The binder covers a largely nonpolar surface of the Death-on-curing protein from Actinomycetes, formed by two helices and their adjoining loops and edged with acidic side chains. It is a helical minibinder of 69 residues. All structures are computed, and every outcome is a prediction drawn from a modeled interface, not a measurement.

Target sequence: MTEYLDRDDVLVAGAAGVGVEFRVADYGLLDAAVARPQATAFGVDAYPDLFTKAAALLQFLVRNHALVDGNKRTAWAAAWTFLYLNGVELDPDVDVDDAENFINSVVTEGDSQLSELAPELRAFSSE

Starting binder: MSARERFRRRRARLLEESPEYRELRAAFAEHFRAGDPRWEEPAEALSARFPPMPVIADLILLAREVRER

This is the structural model for those sequences.
Amino acid sequence: MTEYLDRDDVLVAGAAGVGVEFRVADYGLLDAAVARPQATAFGVDAYPDLFTKAAALLQFLVRNHALVDGNKRTAWAAAWTFLYLNGVELDPDVDVDDAENFINSVVTEGDSQLSELAPELRAFSSE
Amino acid sequence: MSARERFRRRRARLLEESPEYRELRAAFAEHFRAGDPRWEEPAEALSARFPPMPVIADLILLAREVRER
């Protein structure tokens, strides 16, 4: 079964990845992002694929501004850890510029579809 | 070997070979168990000194373990 992150998990990821500047601006938005991967509609999993779930988590964290700063770093760390907990390891030697470009595209490309983001995220997989 | 098994072996090596990793990780766990927000300090230090994504995964799992007690 799928292992999901909770609020504390994302707080740990943010504090470690962002450091002393890490602060939550809106806990409601944070909880909404945390809950996004397990969303259902009429009893059906809205995001049935692991990479689509990871992409949903990442997209919500970078776009809804739940944190004062470090939304991008926290989003990457959270998505990475979510996939890791579910048996998928993204390449730990990933080109930092490639990861940054991907995350920036999630922020700047208006109605980016998860169907487009999930394959891009999968391309970082090392397995 | 699965990603989880590879992670566990890497963690075991760090715990055995790095006093710094052990000390910061123990400080994180102590503060997190106590509900003391100072757990953020060793978390930042660990991710600055070791590969950050494996560190973050280790700390999340450790925080979950500590919370269950």

Each variant is compared with the parent, the best design so far. Its changes carry forward only if it becomes the new parent.

## Variant 1

With Ala3Leu and Phe28Lys, the binder is predicted to hold the target far less firmly. In the parent, binder Ala3 grazes target Tyr84 and Gly87, and Phe28 rests on target Val12. The variant has no reliable pose, so its contacts cannot be interpreted.

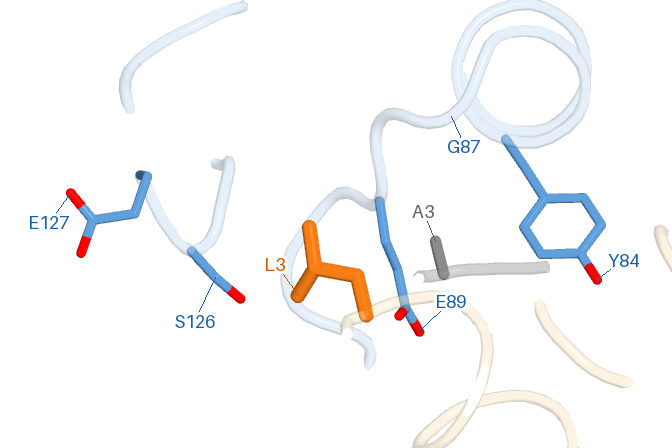
Ala3Leu near target Tyr84, Gly87 and Glu89, with the old side chain gray, the new one orange and target residues blue. These views use one predicted model apiece and draw its polar contacts as dashes; the discussion ignores those that don't recur across predictions.

## Variant 2

Should Phe28Lys and Ala57Ile be made, predicted recognition of the target deteriorates sharply. Binder position 57 still meets target Tyr84, but Lys28 loses target Val12, and several contacts from binder helix 3 disappear. Lysine is probably a poor substitute for a ring against this nonpolar side chain.

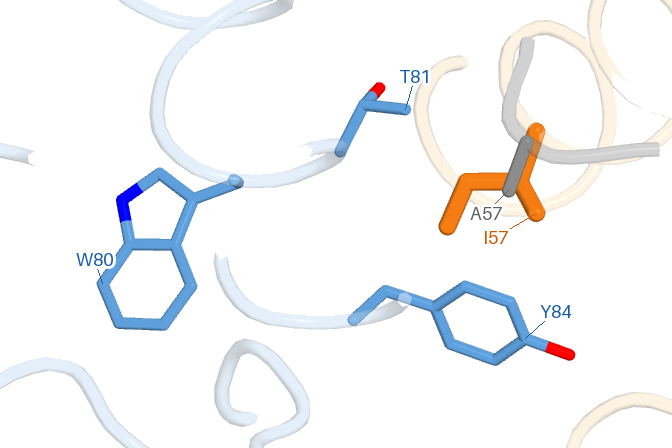
Ala57Ile beside target Trp80, Thr81 and Tyr84.

## Variant 3

Relative to the parent, Trp39Tyr and Met53Asp weaken the predicted association. The smaller ring at binder position 39 keeps target Ala15 but gives up Leu11 and Val12. Binder Met53 lies against target Trp76, Ala77 and Trp80, whereas the short, charged aspartate reaches only Trp80.

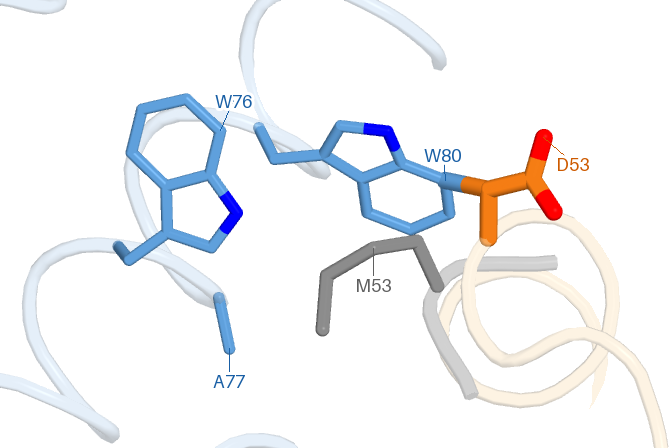
Met53Asp with target Trp76, Ala77 and Trp80.

## Variant 4

Ala3Arg, Trp39Tyr and Glu40Arg are predicted to stabilize the complex, giving a new parent. Binder Glu40 touches only target Ala15, while Arg40 also extends along target Val20 and Phe22 and hydrogen-bonds to both backbones. Binder Arg3 adds a bond to the backbone of target Gly87. Tyr39 again retains only target Ala15, so the arginines are the likelier source of the gain.

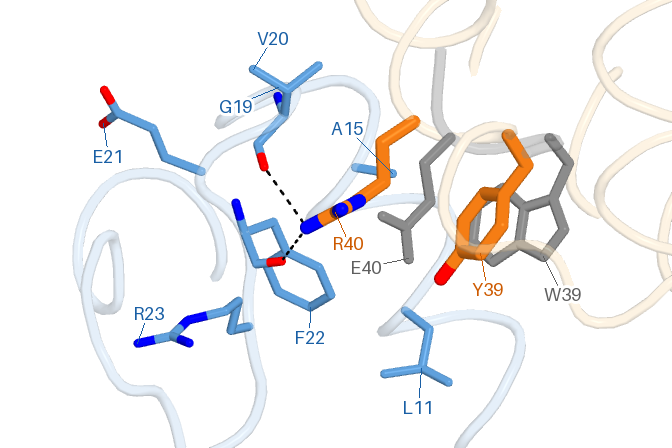
Glu40Arg and Trp39Tyr near target Leu11, Ala15, Val20 and Phe22.

## Variant 5

With Arg10Asn, Tyr39Met and Ala43Val, the modeled hold on the target is much weaker. Binder Asn10 only brushes target Tyr84, and Met39 trades packing on target Ala15 for a glancing contact with Leu11. Binder Val43 keeps target Ala15 and Ala16, but its bulk may displace the helix, since binder Arg40 and Ser47 each lose a hydrogen bond.

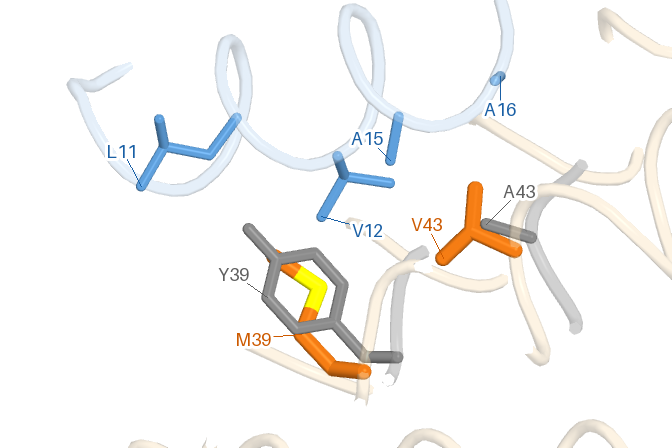
Ala43Val and Tyr39Met facing target Leu11, Val12, Ala15 and Ala16.

## Variant 6

If Met53Asp and Ile60Val are made, recognition is expected to deteriorate. Binder Val60 preserves the contacts with target Asp9 and Val12 and adds Thr81. Binder Asp53 leaves target Trp80 and lies against Tyr84 and Leu90, where a carboxylate is probably unfavorable.

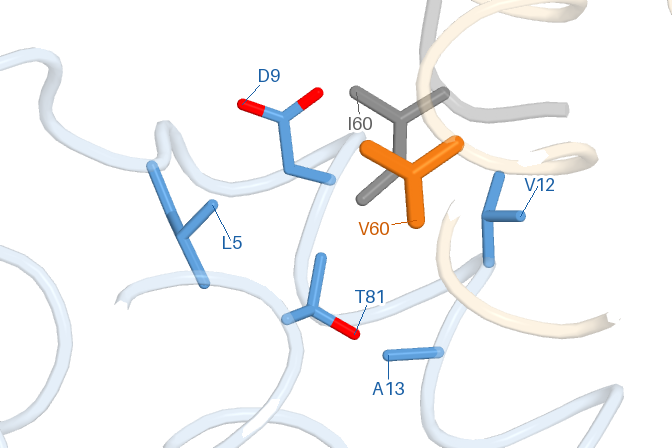
Ile60Val among target Asp9, Val12 and Thr81.

## Variant 7

Compared with the parent, Arg40Glu and Glu41Gly greatly weaken the computed association. Binder Glu40 cannot donate arginine's hydrogen bonds to the backbone of target Val20 and Phe22, and Gly41 has no side chain to lay on Val20. The pose shifts, plausibly because both supports on this loop are gone.

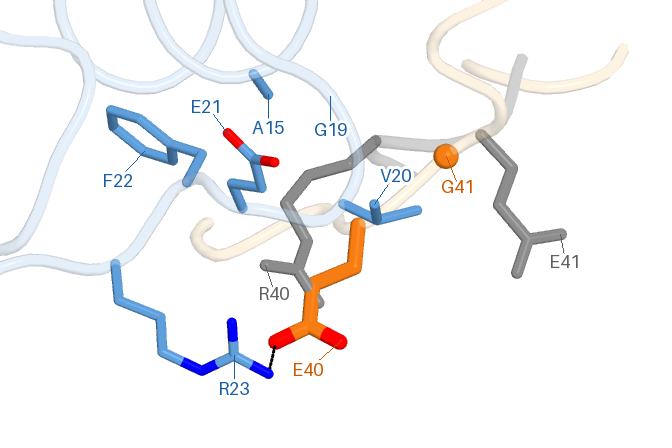
Arg40Glu and Glu41Gly by target Ala15, Val20 and Phe22.

## Variant 8

The predicted outcome of Pro54Leu and Ala63Gln is a more stable complex, and this variant becomes the parent. Binder Ala63 scarcely reaches target Val12, but the longer Gln63 packs against it and hydrogen-bonds to target Asp9. Binder position 54 stays marginal, although removing proline may help its helix. Elsewhere, binder Glu44 gains a bond to the backbone of target Val20, while Arg3 loses target Gly87.

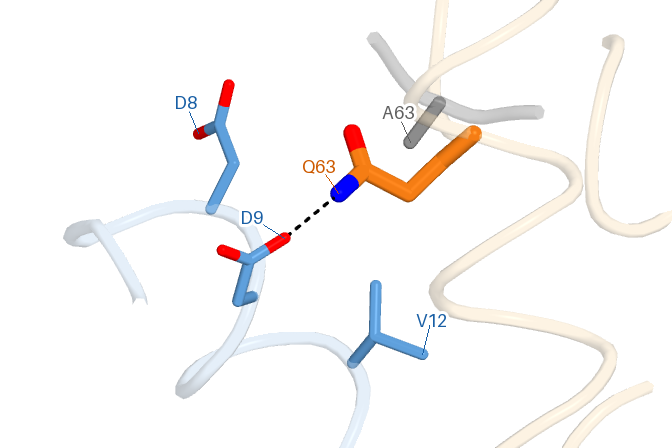
Ala63Gln next to target Asp8, Asp9 and Val12.

## Variant 9

With Ser47Met, Leu62Tyr and Glu68Arg, the binder is expected to hold the target less firmly. Binder Ser47 hydrogen-bonds to the backbone of target Ala16, whereas methionine lacks the hydroxyl and only skims that residue. Binder positions 62 and 68 make no lasting contact before or after, which points tentatively to the serine.

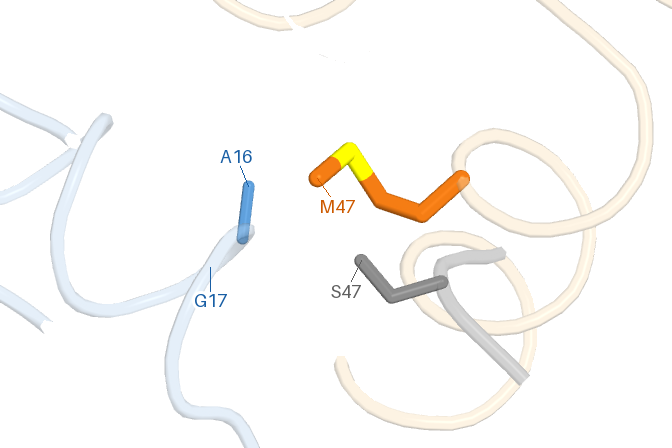
Ser47Met near target Ala16 and Gly17.

## Variant 10

Should Arg4Leu and Glu41Arg be made, modeled recognition falls steeply. Binder position 4 is peripheral with either side chain. Binder Arg41 loosens the packing on target Val20, and neighboring Arg40 loses its bond to Val20 and its packing on target Phe22. Adjacent positive charges may disturb this grip.

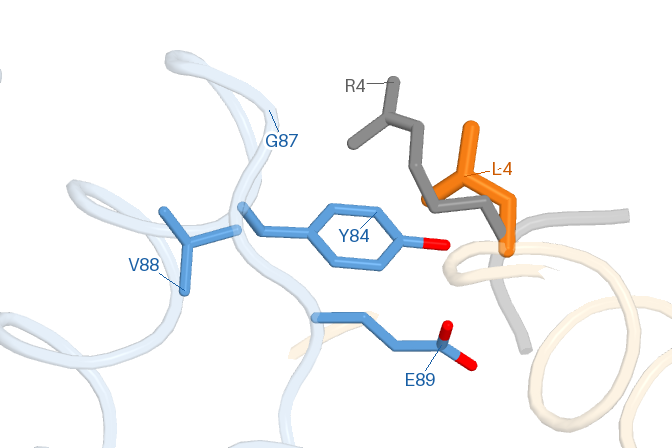
Arg4Leu near target Tyr84, Gly87 and Glu89.

## Variant 11

Relative to the parent, Phe7Ile and Ile56Phe markedly weaken the predicted association. Binder Ile7 still touches target Tyr84. Binder Ile56 sits on target Ala13 and Ala16, while Phe56 leaves Ala13 and spreads to Gly17, Ala77 and Thr81. The ring may be too large here, as binder Glu44 also parts from target Val20.

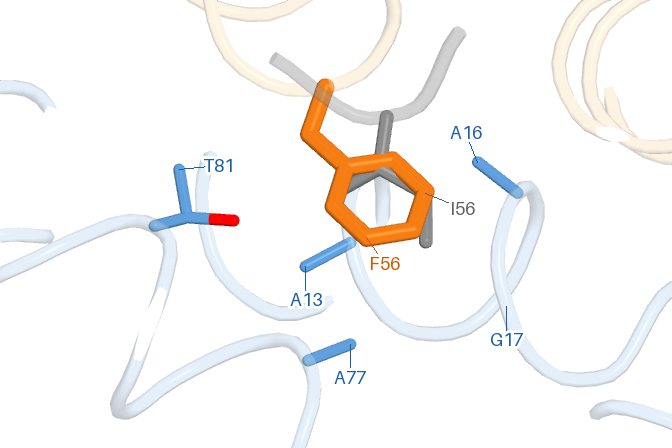
Ile56Phe among target Ala13, Ala16, Gly17, Ala77 and Thr81.

## Variant 12

Arg40Glu, Glu44Asp and Met53Asp strongly destabilize the modeled complex. Binder Glu40 keeps only target Ala15, and the shorter Asp44 keeps target Gly19 but misses Val20, so neither hydrogen-bonds to the loop. Binder Asp53 also abandons the patch around target Trp80.

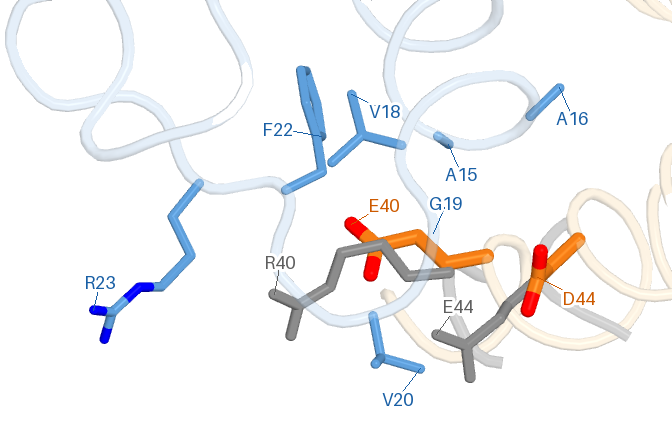
Arg40Glu and Glu44Asp along target Ala15, Gly19, Val20 and Phe22.

## Variant 13

With Arg40Tyr and Glu44Asp, the predicted hold is far weaker. Binder Tyr40 packs against target Ala15 and Val20 without arginine's backbone bonds, and Asp44 again falls short of Val20. An aromatic ring apparently does not compensate when both positions lose their bonds.

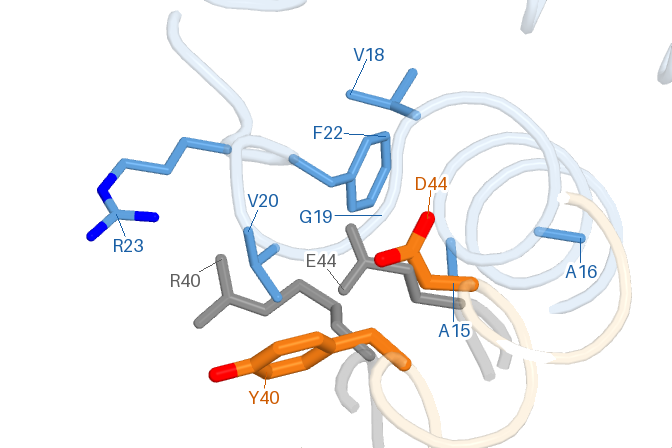
Arg40Tyr and Glu44Asp beside target Ala15, Gly19 and Val20.

## Variant 14

If Arg40Ser, Leu61Ala and Arg64Lys are made, predicted recognition continues essentially unaltered, and the parent stays. Binder Ser40 barely reaches the target loop, and Ala61 drops a faint contact with target Leu85. Binder Lys64 loses the salt bridges to target Glu3 and Asp9 and the bond to the Tyr4 backbone. The contacts do not explain this tolerance, but neither arginine appears indispensable.

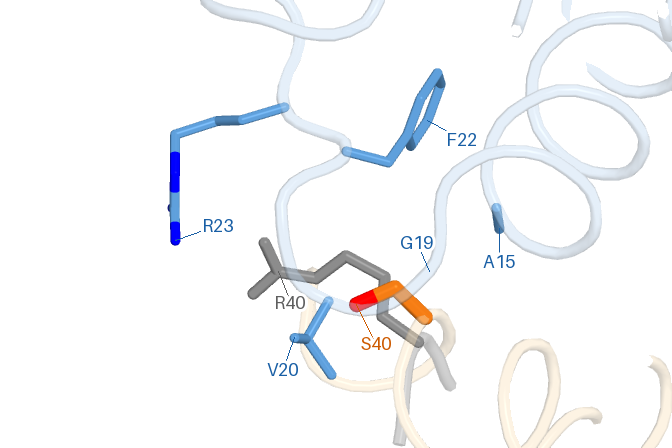
Arg40Ser opposite target Ala15, Val20 and Phe22.

## Variant 15

Compared with the parent, Arg8Tyr and Ser18Ile strengthen the predicted association, and both are carried forward. Neither binder position, one in helix 1 and one in a loop, contacts the target consistently before or after. Any benefit is presumably indirect, perhaps through the binder's own fold.

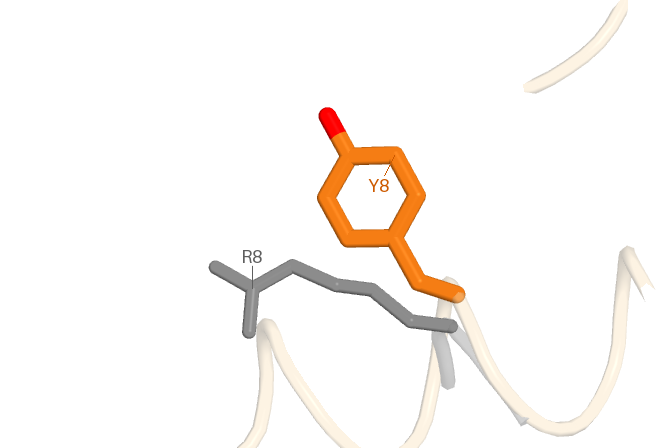
Arg8Tyr, with the old binder laid onto the new pose and no target residue close enough to draw.

## Variant 16

The computed outcome of Arg3Glu, Ala43Gly and Glu44Ala is a much less stable complex. In the current parent, binder Arg3 again bonds to the backbone of target Gly87; glutamate loses this bond and brings a like charge near target Asp91. Binder Gly43 largely vacates target Ala15 and Ala16, and Ala44 loses target Val20. All three could contribute.

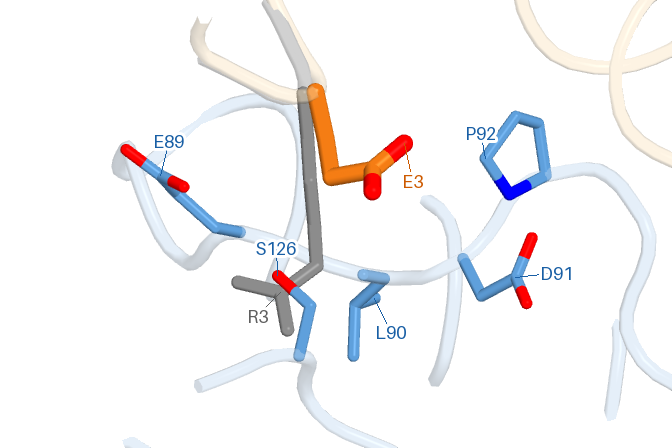
Arg3Glu near target Glu89, Leu90 and Asp91, with the old binder laid onto the new pose.

## Variant 17

With Ile18Glu, Met53Asp and Ile56Val, the binder holds the target less firmly in the model. Binder position 18 remains out of contact. Asp53 loses target Trp80, and the shorter Val56 keeps target Ala13 and Thr81 but not Ala16. Thinner nonpolar packing is a likely cause.

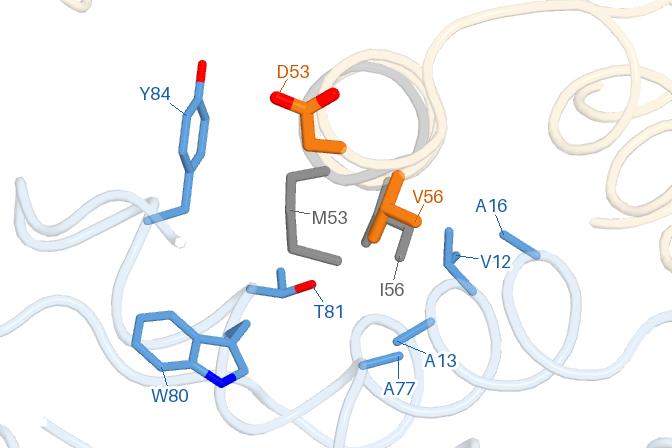
Ile56Val and Met53Asp with target Ala13, Ala16, Trp80 and Thr81.

## Variant 18

Should Glu41Lys and Leu54Ala be made, recognition is predicted to deteriorate. Binder position 41 grazes target Val20 either way, and Ala54 just reaches target Tyr84. The effect may be indirect: binder helix 1 gains contacts with Tyr84, but Arg6 loses its salt bridge to target Glu89, and Glu44 its bond to Val20.

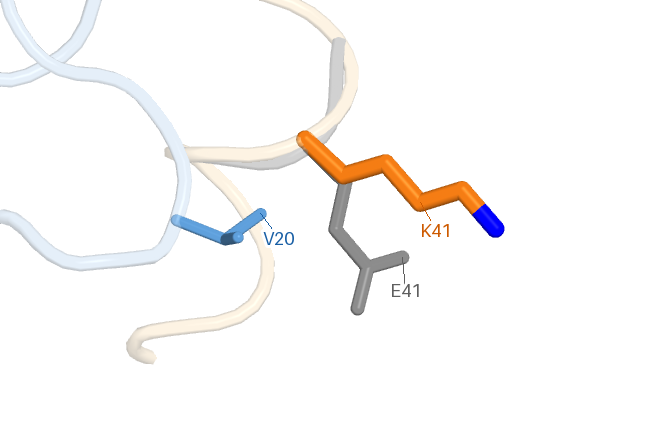
Glu41Lys beside target Val20.

## What the predictions favor

The best design is variant 15, which carries Ala3Arg, Arg8Tyr, Ser18Ile, Trp39Tyr, Glu40Arg, Pro54Leu and Ala63Gln. Its interface is modeled with confidence, and it is predicted to bind far better than the starting binder.

Final binder: MSRRERFYRRRARLLEEIPEYRELRAAFAEHFRAGDPRYREPAEALSARFPPMLVIADLILLQREVRER

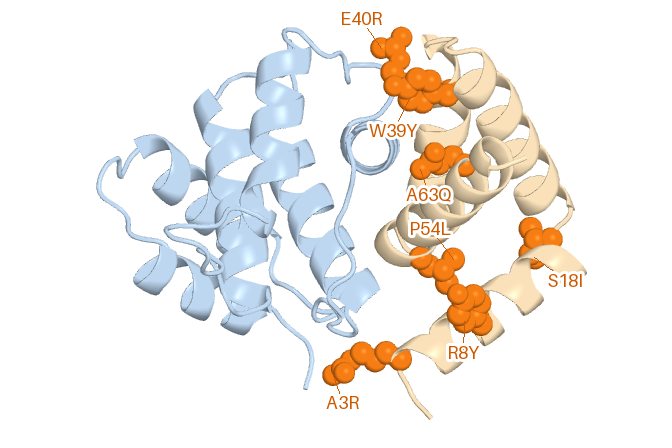
The final complex, with the target pale blue, the binder pale orange and side chains that differ from the start as orange spheres.

Because changes always come in groups, individual preferences are inferences. The predictions favor nonpolar cover at the center: binder Phe28, Phe32, Leu59 and Ile60 on target Val12, Tyr39 and a small Ala43 on Ala15, Ile56 on Ala13 and Ala16, Met53 on Trp80, and Phe7 and Ala57 on Tyr84.

Around this center they favor side chains that reach the target backbone: binder Arg3 to Gly87, Ser47 to Ala16, and Arg40 and Glu44 to the Val20 loop, with Glu41 kept alongside. Binder Arg6, Gln63, Arg64 and Arg67 complement the target's acidic edge, although Arg40 and Arg64 prove replaceable in one combination.

The changes to avoid, on these predictions, are charge at binder positions 28 and 53, glutamate at 3 or 40, a positive residue or glycine at 41, a shorter side chain at 44, methionine at 47, and a change of size in either direction at 43 or 56.